# Design review: a minibinder for a Longimicrobium DUF1579 protein

The target was a DUF1579 domain-containing protein from Longimicrobium, or possibly one domain of it.

Target sequence: MSTETQALHPFLARMVGEWTYEFQSSGGPGEPPAQFTGTESIRHLGGPWITCEGRGANPDGSMGATLMTLGYDAGRNRVSGAYIGSMMAHQWLYDGEVNASGSLLELNSEGPSYTVDGAMAKYLDTIMFDGDDHRVMTSRFQDENGAWNEFMRVDYRRVS

Starting binder: MKDVSAERIIRIFERLYGSNPAYREAIELLKEKLDELGEDDPRLQWLVELATFQMRTGSANFEFLRR

Every structure and every effect on binding described here came from computation, not experiment.

## The binder's loops and first helix

The first trial, Asn61Asp, changed a residue in the binder's C-terminal loop that lay against target Phe36. It was predicted to be tolerated, and the parent sequence was kept. The aspartate found no stable partner, suggesting that the original contact contributed little.

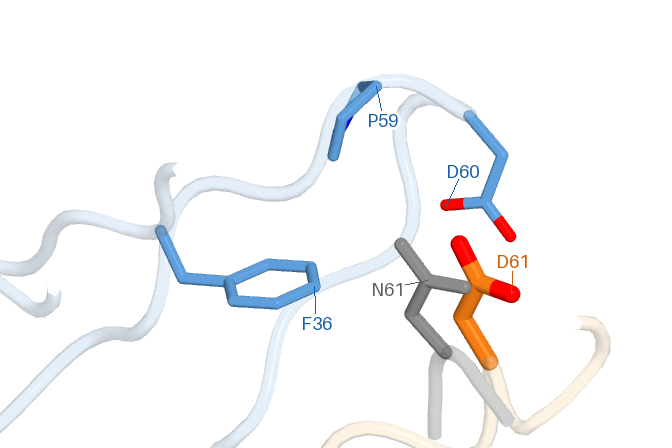
Asn61Asp near target Phe36, Pro59 and Asp60, with the old side chain gray, the new one orange and target residues blue. Throughout, dashed lines are the polar contacts of just the one model drawn; the description keeps to bonds found in a majority of the models.

Arg8Gln/Gln54Leu/Asn61Asp came next. Arg8, in helix 1, had hydrogen-bonded to target Tyr114, touched Phe141 and formed salt bridges with Asp143 and Glu144; the binder's Gln54 and Asn61 had met target Phe36. The ranking barely moved, and the mutations were dropped. Gln8 retained only target Tyr114, Leu54 stayed on target Phe36, and Asp61 reached target Pro59. The salt bridges seemed dispensable, at least in this combination.

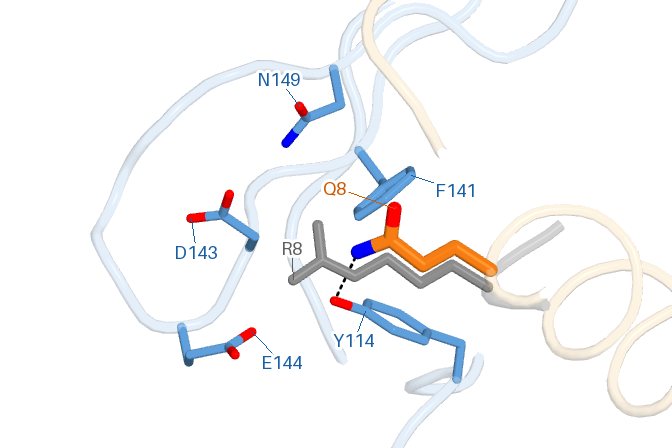
Arg8Gln with target Tyr114, Phe141, Asp143 and Glu144.

Asp3Asn altered an N-terminal loop residue that grazed target Glu150. It ranked better and was carried forward. Asn3 made no lasting contact, although binder Arg43 gained one with target Pro29. Removing a negative charge near a glutamate may have eased repulsion.

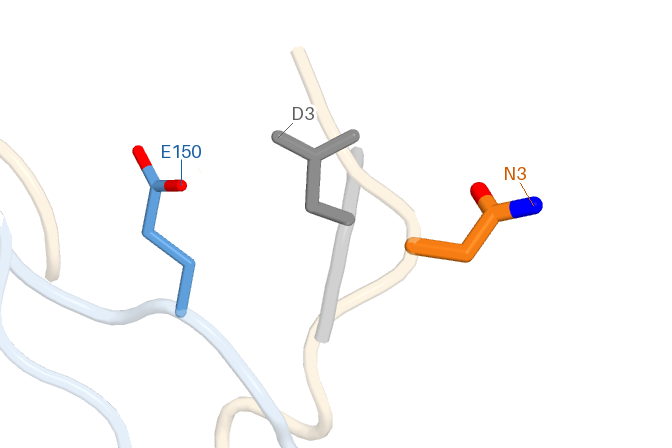
Asp3Asn beside target Glu150.

In Ile12Val/Tyr23Pro/Asp41Ser, Ile12 of helix 1 had touched target Tyr114 and Phe141, Tyr23 of helix 2 had touched target Met87, and Asp41 had no steady partner. The combination gave a predicted gain and became the parent sequence. The binder shifted, with Val12 keeping target Tyr114, Pro23 keeping target Met87, and Ser41 remaining free. Binder Met1 and Val4 settled onto target Tyr114, while binder Arg8 lost several contacts. Nonpolar packing around that tyrosine may have helped, but no single mutation could be credited.

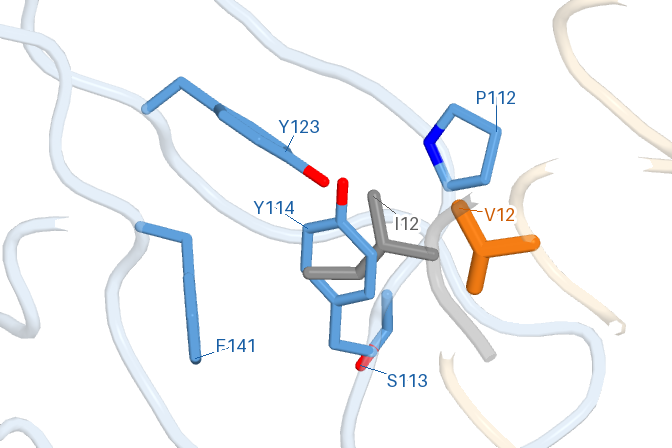
Ile12Val among target Pro112, Tyr114 and Phe141.

Ala60Val enlarged a loop residue whose backbone hydrogen-bonded to target Asn58. This ranked lower and was discarded. Valine kept the bond and reached target Met87, but binder Ser59 lost its hold on target Gly56 and Ala57. The branched side chain may have displaced the loop.

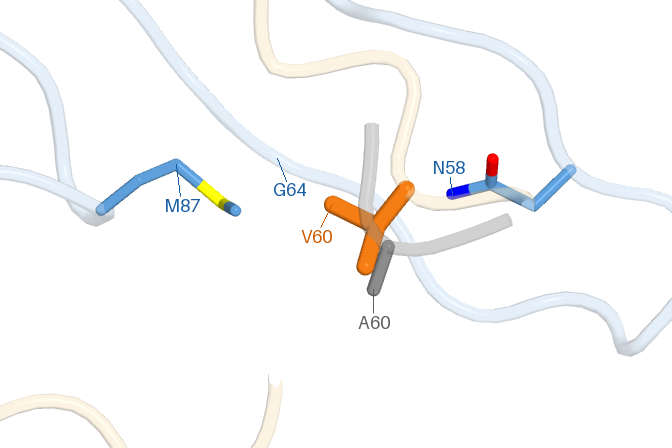
Ala60Val near target Asn58, Gly64 and Met87.

Ser19Ile, in the loop after helix 1, replaced a serine that only brushed target Ala89. The result was a predicted loss, so serine stayed. Isoleucine rested against that alanine, while the distant binder Trp46 lost its packing and hydrogen bond with target Ser26. The extra nonpolar contact apparently did not pay for adjustments elsewhere.

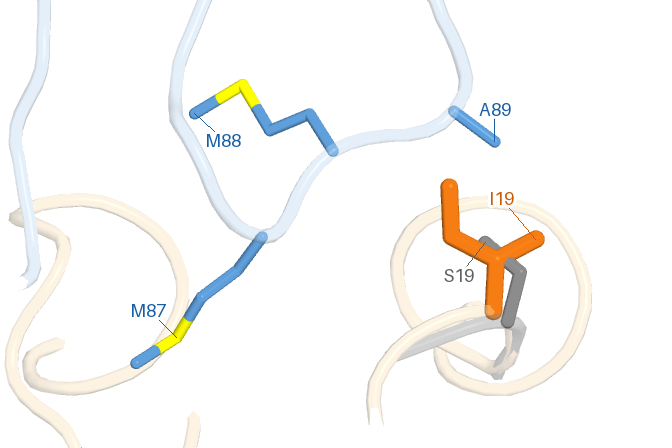
Ser19Ile alongside target Met87, Met88 and Ala89.

## The helix 3 face and the flanking loops

Ile9Ala/Asn20Asp/Phe53Leu spanned the interface. Ile9 had touched target Tyr114, and Asn20 had contacted target Met87 and hydrogen-bonded to the Ser86 backbone. Phe53, in helix 3, had sat among the target's strand residues Tyr21, Phe23, Phe36, Met152 and Val154. The variant ranked worse and was set aside. Ala9 kept its partner, Asp20 lost the hydrogen bond and most of its contact, and Leu53 reached only target Phe23 and Met152. Either of the latter changes could have been responsible.

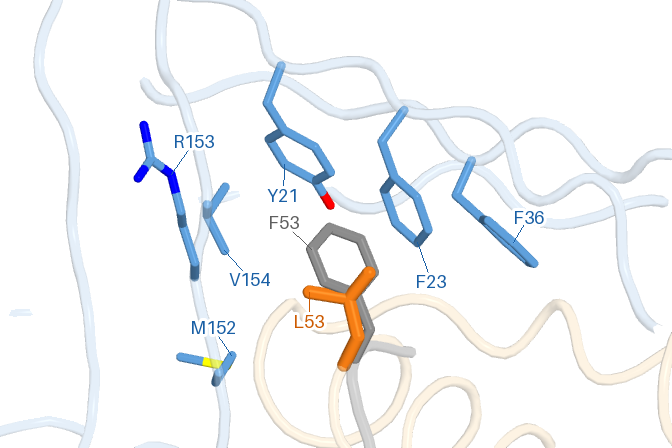
Phe53Leu amid target Tyr21, Phe23, Phe36, Met152 and Val154.

Lys2Glu reversed the charge of a residue in marginal contact with target Asn149. It was predicted to be strongly damaging and was rejected. Glu2 had no steady partner, and binder Met1, Val4 and Arg11 lost contacts with target Phe141, Tyr114 and Asp117, respectively. Repulsion from this acidic part of the target may have unsettled the N-terminus.

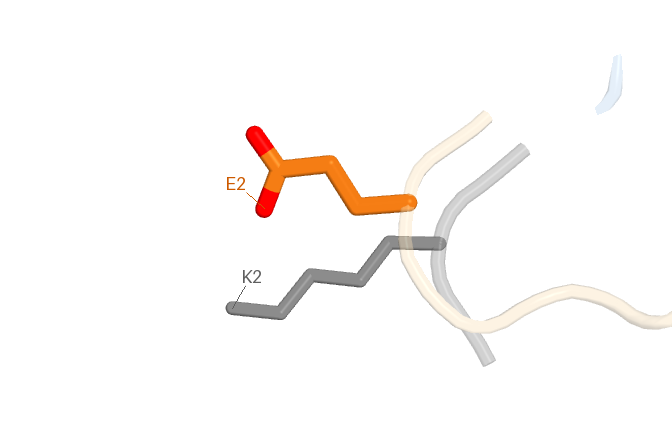
Lys2Glu, with the old binder overlaid on the new pose and no target residue near enough to draw.

Asn20Phe exchanged the loop residue that touched target Met87 and hydrogen-bonded to the Ser86 backbone. It ranked higher and entered the parent sequence. The ring spread across target Met87, Met88 and Ala89, and binder Ala60 also gained contact with that Met87. Covering this hydrophobic loop probably outweighed the lost hydrogen bond.

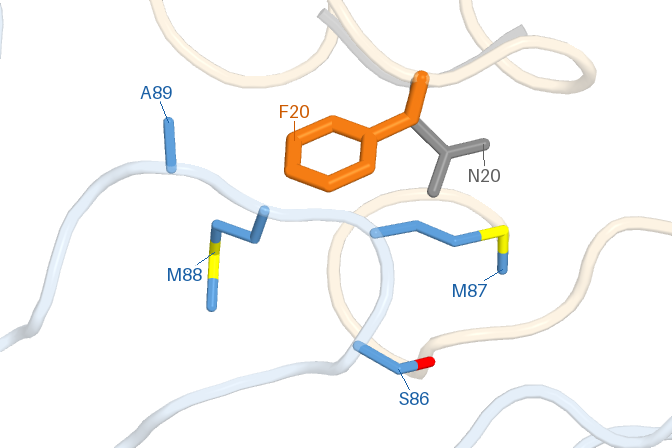
Asn20Phe at target Ser86, Met87, Met88 and Ala89.

Phe53Ile, on its own, removed the ring lying among target Tyr21, Phe23, Phe36, Met152 and Val154. A predicted loss followed, and phenylalanine was retained. Isoleucine reached only target Phe23, so the shorter side chain probably left this broad hydrophobic patch underfilled.

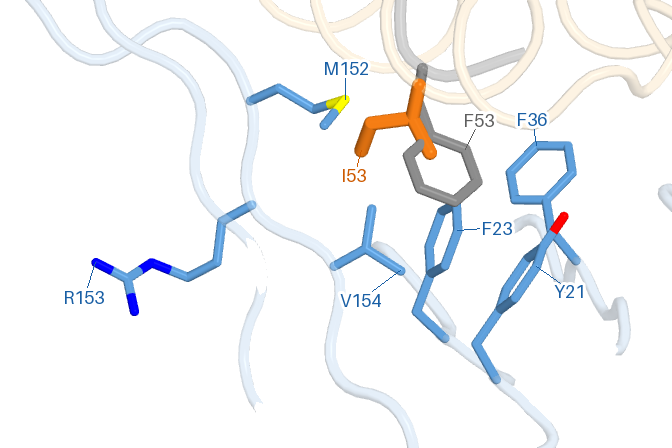
Phe53Ile facing target Tyr21, Phe23, Phe36, Met152 and Val154.

Leu34Arg/Phe53Ile/Gln54Leu changed the same ring, its neighbor on target Phe36, and a helix 2 leucine with no regular target contact. This set ranked level with the parent sequence and was not adopted. Arg34 stayed clear of the target, Ile53 met target Phe23 and Met152, and Leu54 covered target Phe23 and Phe36. The leucine may have replaced some of the ring's packing.

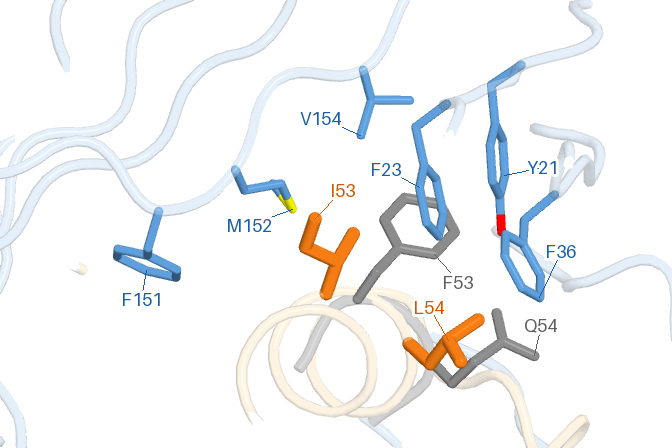
Phe53Ile/Gln54Leu with target Phe23, Phe36 and Met152.

Phe64Val shortened a C-terminal loop residue that rested on target Phe36. It ranked far worse and went no further. Valine scarcely reached its partner, and binder Leu50 lost contact with target Ala34. The aromatic ring had probably helped enclose the hydrophobic patch beneath helix 3.

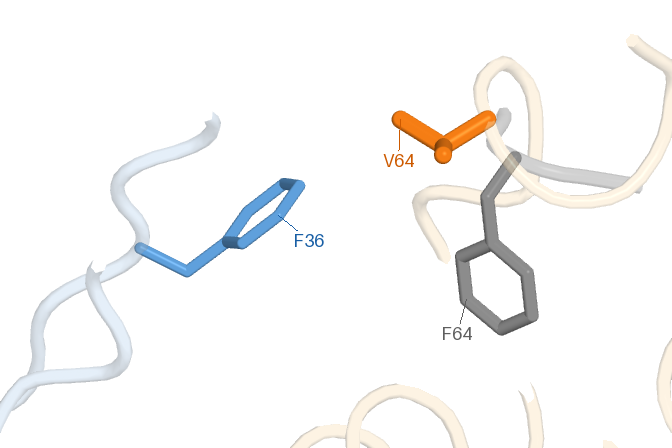
Phe64Val opposite target Phe36.

Arg15Tyr/Leu16Gln/Phe53Tyr involved Arg15 on target Pro112, Leu16 on target His90, Trp92 and Pro112, and Phe53 on the strand patch. The predicted loss was large, and the parent sequence stood. Tyr15 kept its contact, but Gln16 retained only the backbone hydrogen bond to target Ala89, and Tyr53 lost target Tyr21 and Met152. Polar groups at these hydrophobic sites were a plausible cause, though their effects could not be separated.

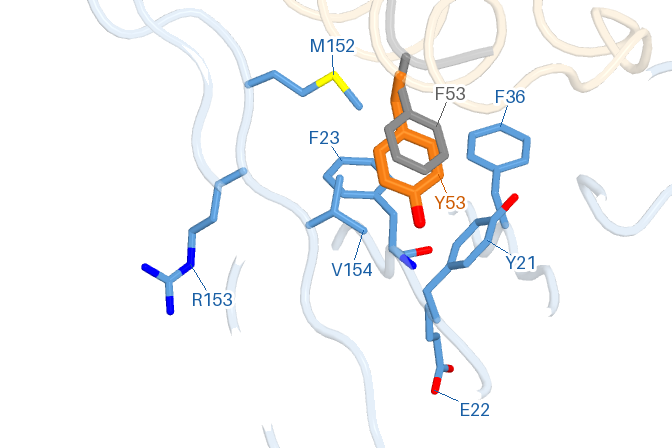
Phe53Tyr surrounded by target Tyr21, Phe23, Phe36, Met152 and Val154.

Phe53Ile/Gln54Leu/Asn61Asp combined changes to the ring on the strand patch, the glutamine on target Phe36 and the asparagine now on target Pro59. It was predicted to be tolerated but was not kept. Ile53 again met target Phe23 and Met152, Leu54 spanned target Phe23 and Phe36, and Asp61 touched target Phe36 and Pro59. The repeated result supported compensation between binder positions 53 and 54.

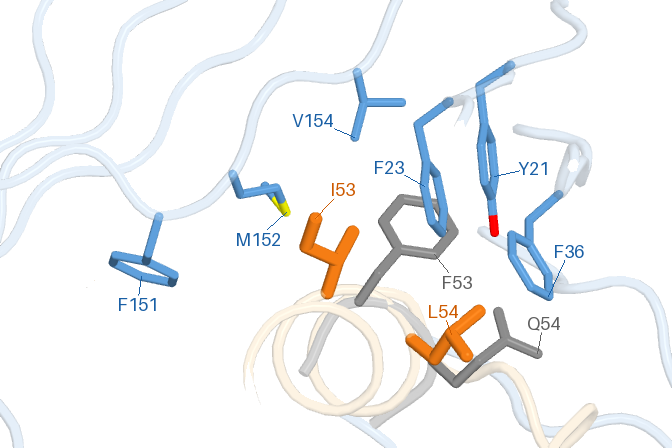
Phe53Ile/Gln54Leu against target Phe23, Phe36 and Met152.

## The rim of the interface

Arg8Gln was then tried alone, with the arginine now forming a salt bridge to target Asp117. The ranking was essentially unchanged, and arginine remained. Glutamine only skimmed target Tyr114 and Thr115. As before, the charge pairing seemed to matter little, perhaps because water competes well at an interface's edge.

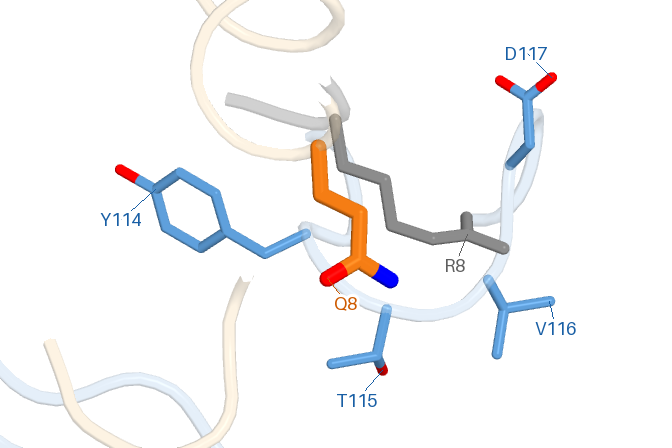
Arg8Gln near target Tyr114, Thr115 and Asp117.

Gln54Leu by itself replaced the glutamine lying on target Phe36. It was predicted to be damaging and was left out. Leucine kept that contact, but binder Leu50, Ser59 and Phe64 lost theirs with target Ala34, Gly56 and Phe36, respectively. Crowding was possible, although leucine had been tolerated beside both Ile53 and, in an earlier combination, Phe53. Its effect appeared to depend on context.

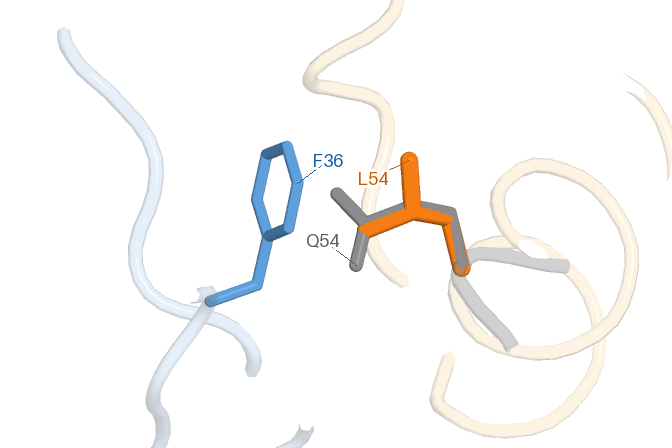
Gln54Leu next to target Phe36.

Asn61Asp returned on the current parent sequence, where the asparagine touched target Pro59. Again the ranking held steady, and the mutation was not retained. Aspartate barely reached target Asn58, and the binder loop traded a hydrogen bond to target Ala57 for one to Gly64. This loop seemed to have comparable ways of docking.

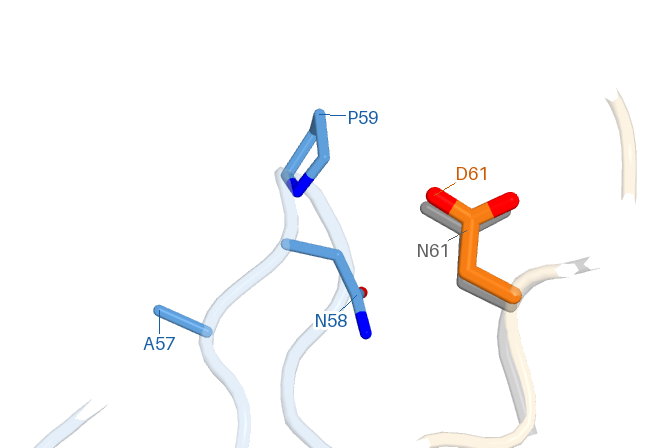
Asn61Asp by target Ala57, Asn58 and Pro59.

Arg15Leu changed the helix 1 residue resting on target Pro112. Predicted to be neutral, it was not carried forward. Leucine made the same contact, suggesting that arginine's hydrocarbon portion had mattered more than its charge.

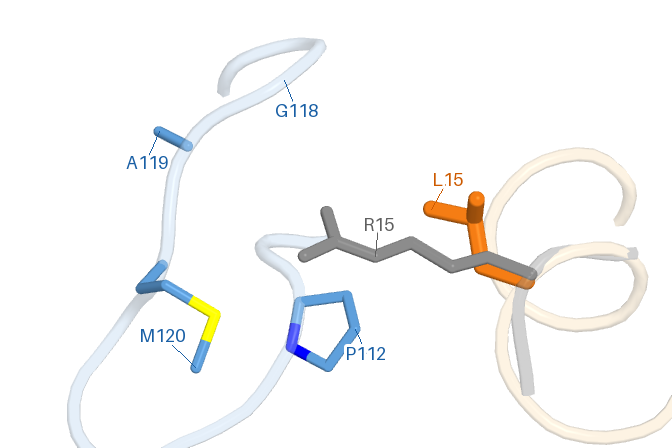
Arg15Leu near target Pro112, Gly118 and Met120.

Pro23Trp put a bulky ring where proline had touched target Met87. It ranked far lower and was rejected. Tryptophan still met the methionine, but the binder shifted: its Val4 and Ile9 left target Tyr114, and its Arg15 left target Pro112. The bulk may have forced a poorer orientation, consistent with the earlier gain when Tyr23 was replaced alongside other mutations.

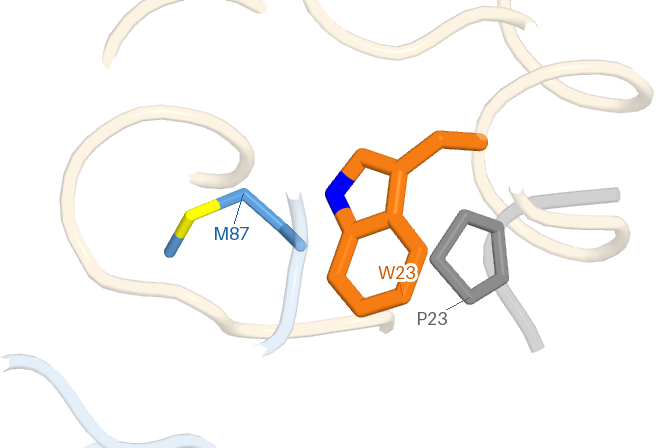
Pro23Trp against target Met87.

## What the predictions favor

The best design carried Asp3Asn/Ile12Val/Asn20Phe/Tyr23Pro/Asp41Ser. It ranked far above the starting binder, and its interface was predicted with confidence.

Final binder: MKNVSAERIIRVFERLYGSFPAPREAIELLKEKLDELGEDSPRLQWLVELATFQMRTGSANFEFLRR

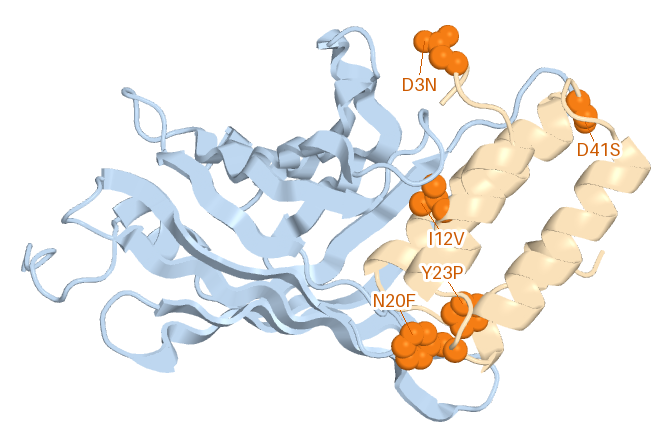
The final complex, with the target pale blue, the binder pale orange and side chains that differ from the start as orange spheres.

The predictions favored broad hydrophobic coverage of the target's strands around Phe23 and Phe36, supplied by binder Phe53 and Phe64. A smaller side chain was costly at 64, and was tolerated at 53 only alongside Leu54. Binder Trp46, Leu50 and Arg56 also lay on this face but were never varied.

The target's Met87 to Ala89 loop favored an aromatic residue at binder position 20, apparently with compact neighbors at 19, 23 and 60. Nonpolar binder residues at 1, 4, 9 and 12 gathered around target Tyr114, and binder Leu16 covered target Trp92 and Pro112, although none was tested alone. Binder positions 8, 15 and 61 tolerated the charge changes tried.

The modelled results argued against acidic residues at binder positions 2 and 3, against added bulk at 19, 23 and 60, and, less certainly, against polar groups at 16 and 53.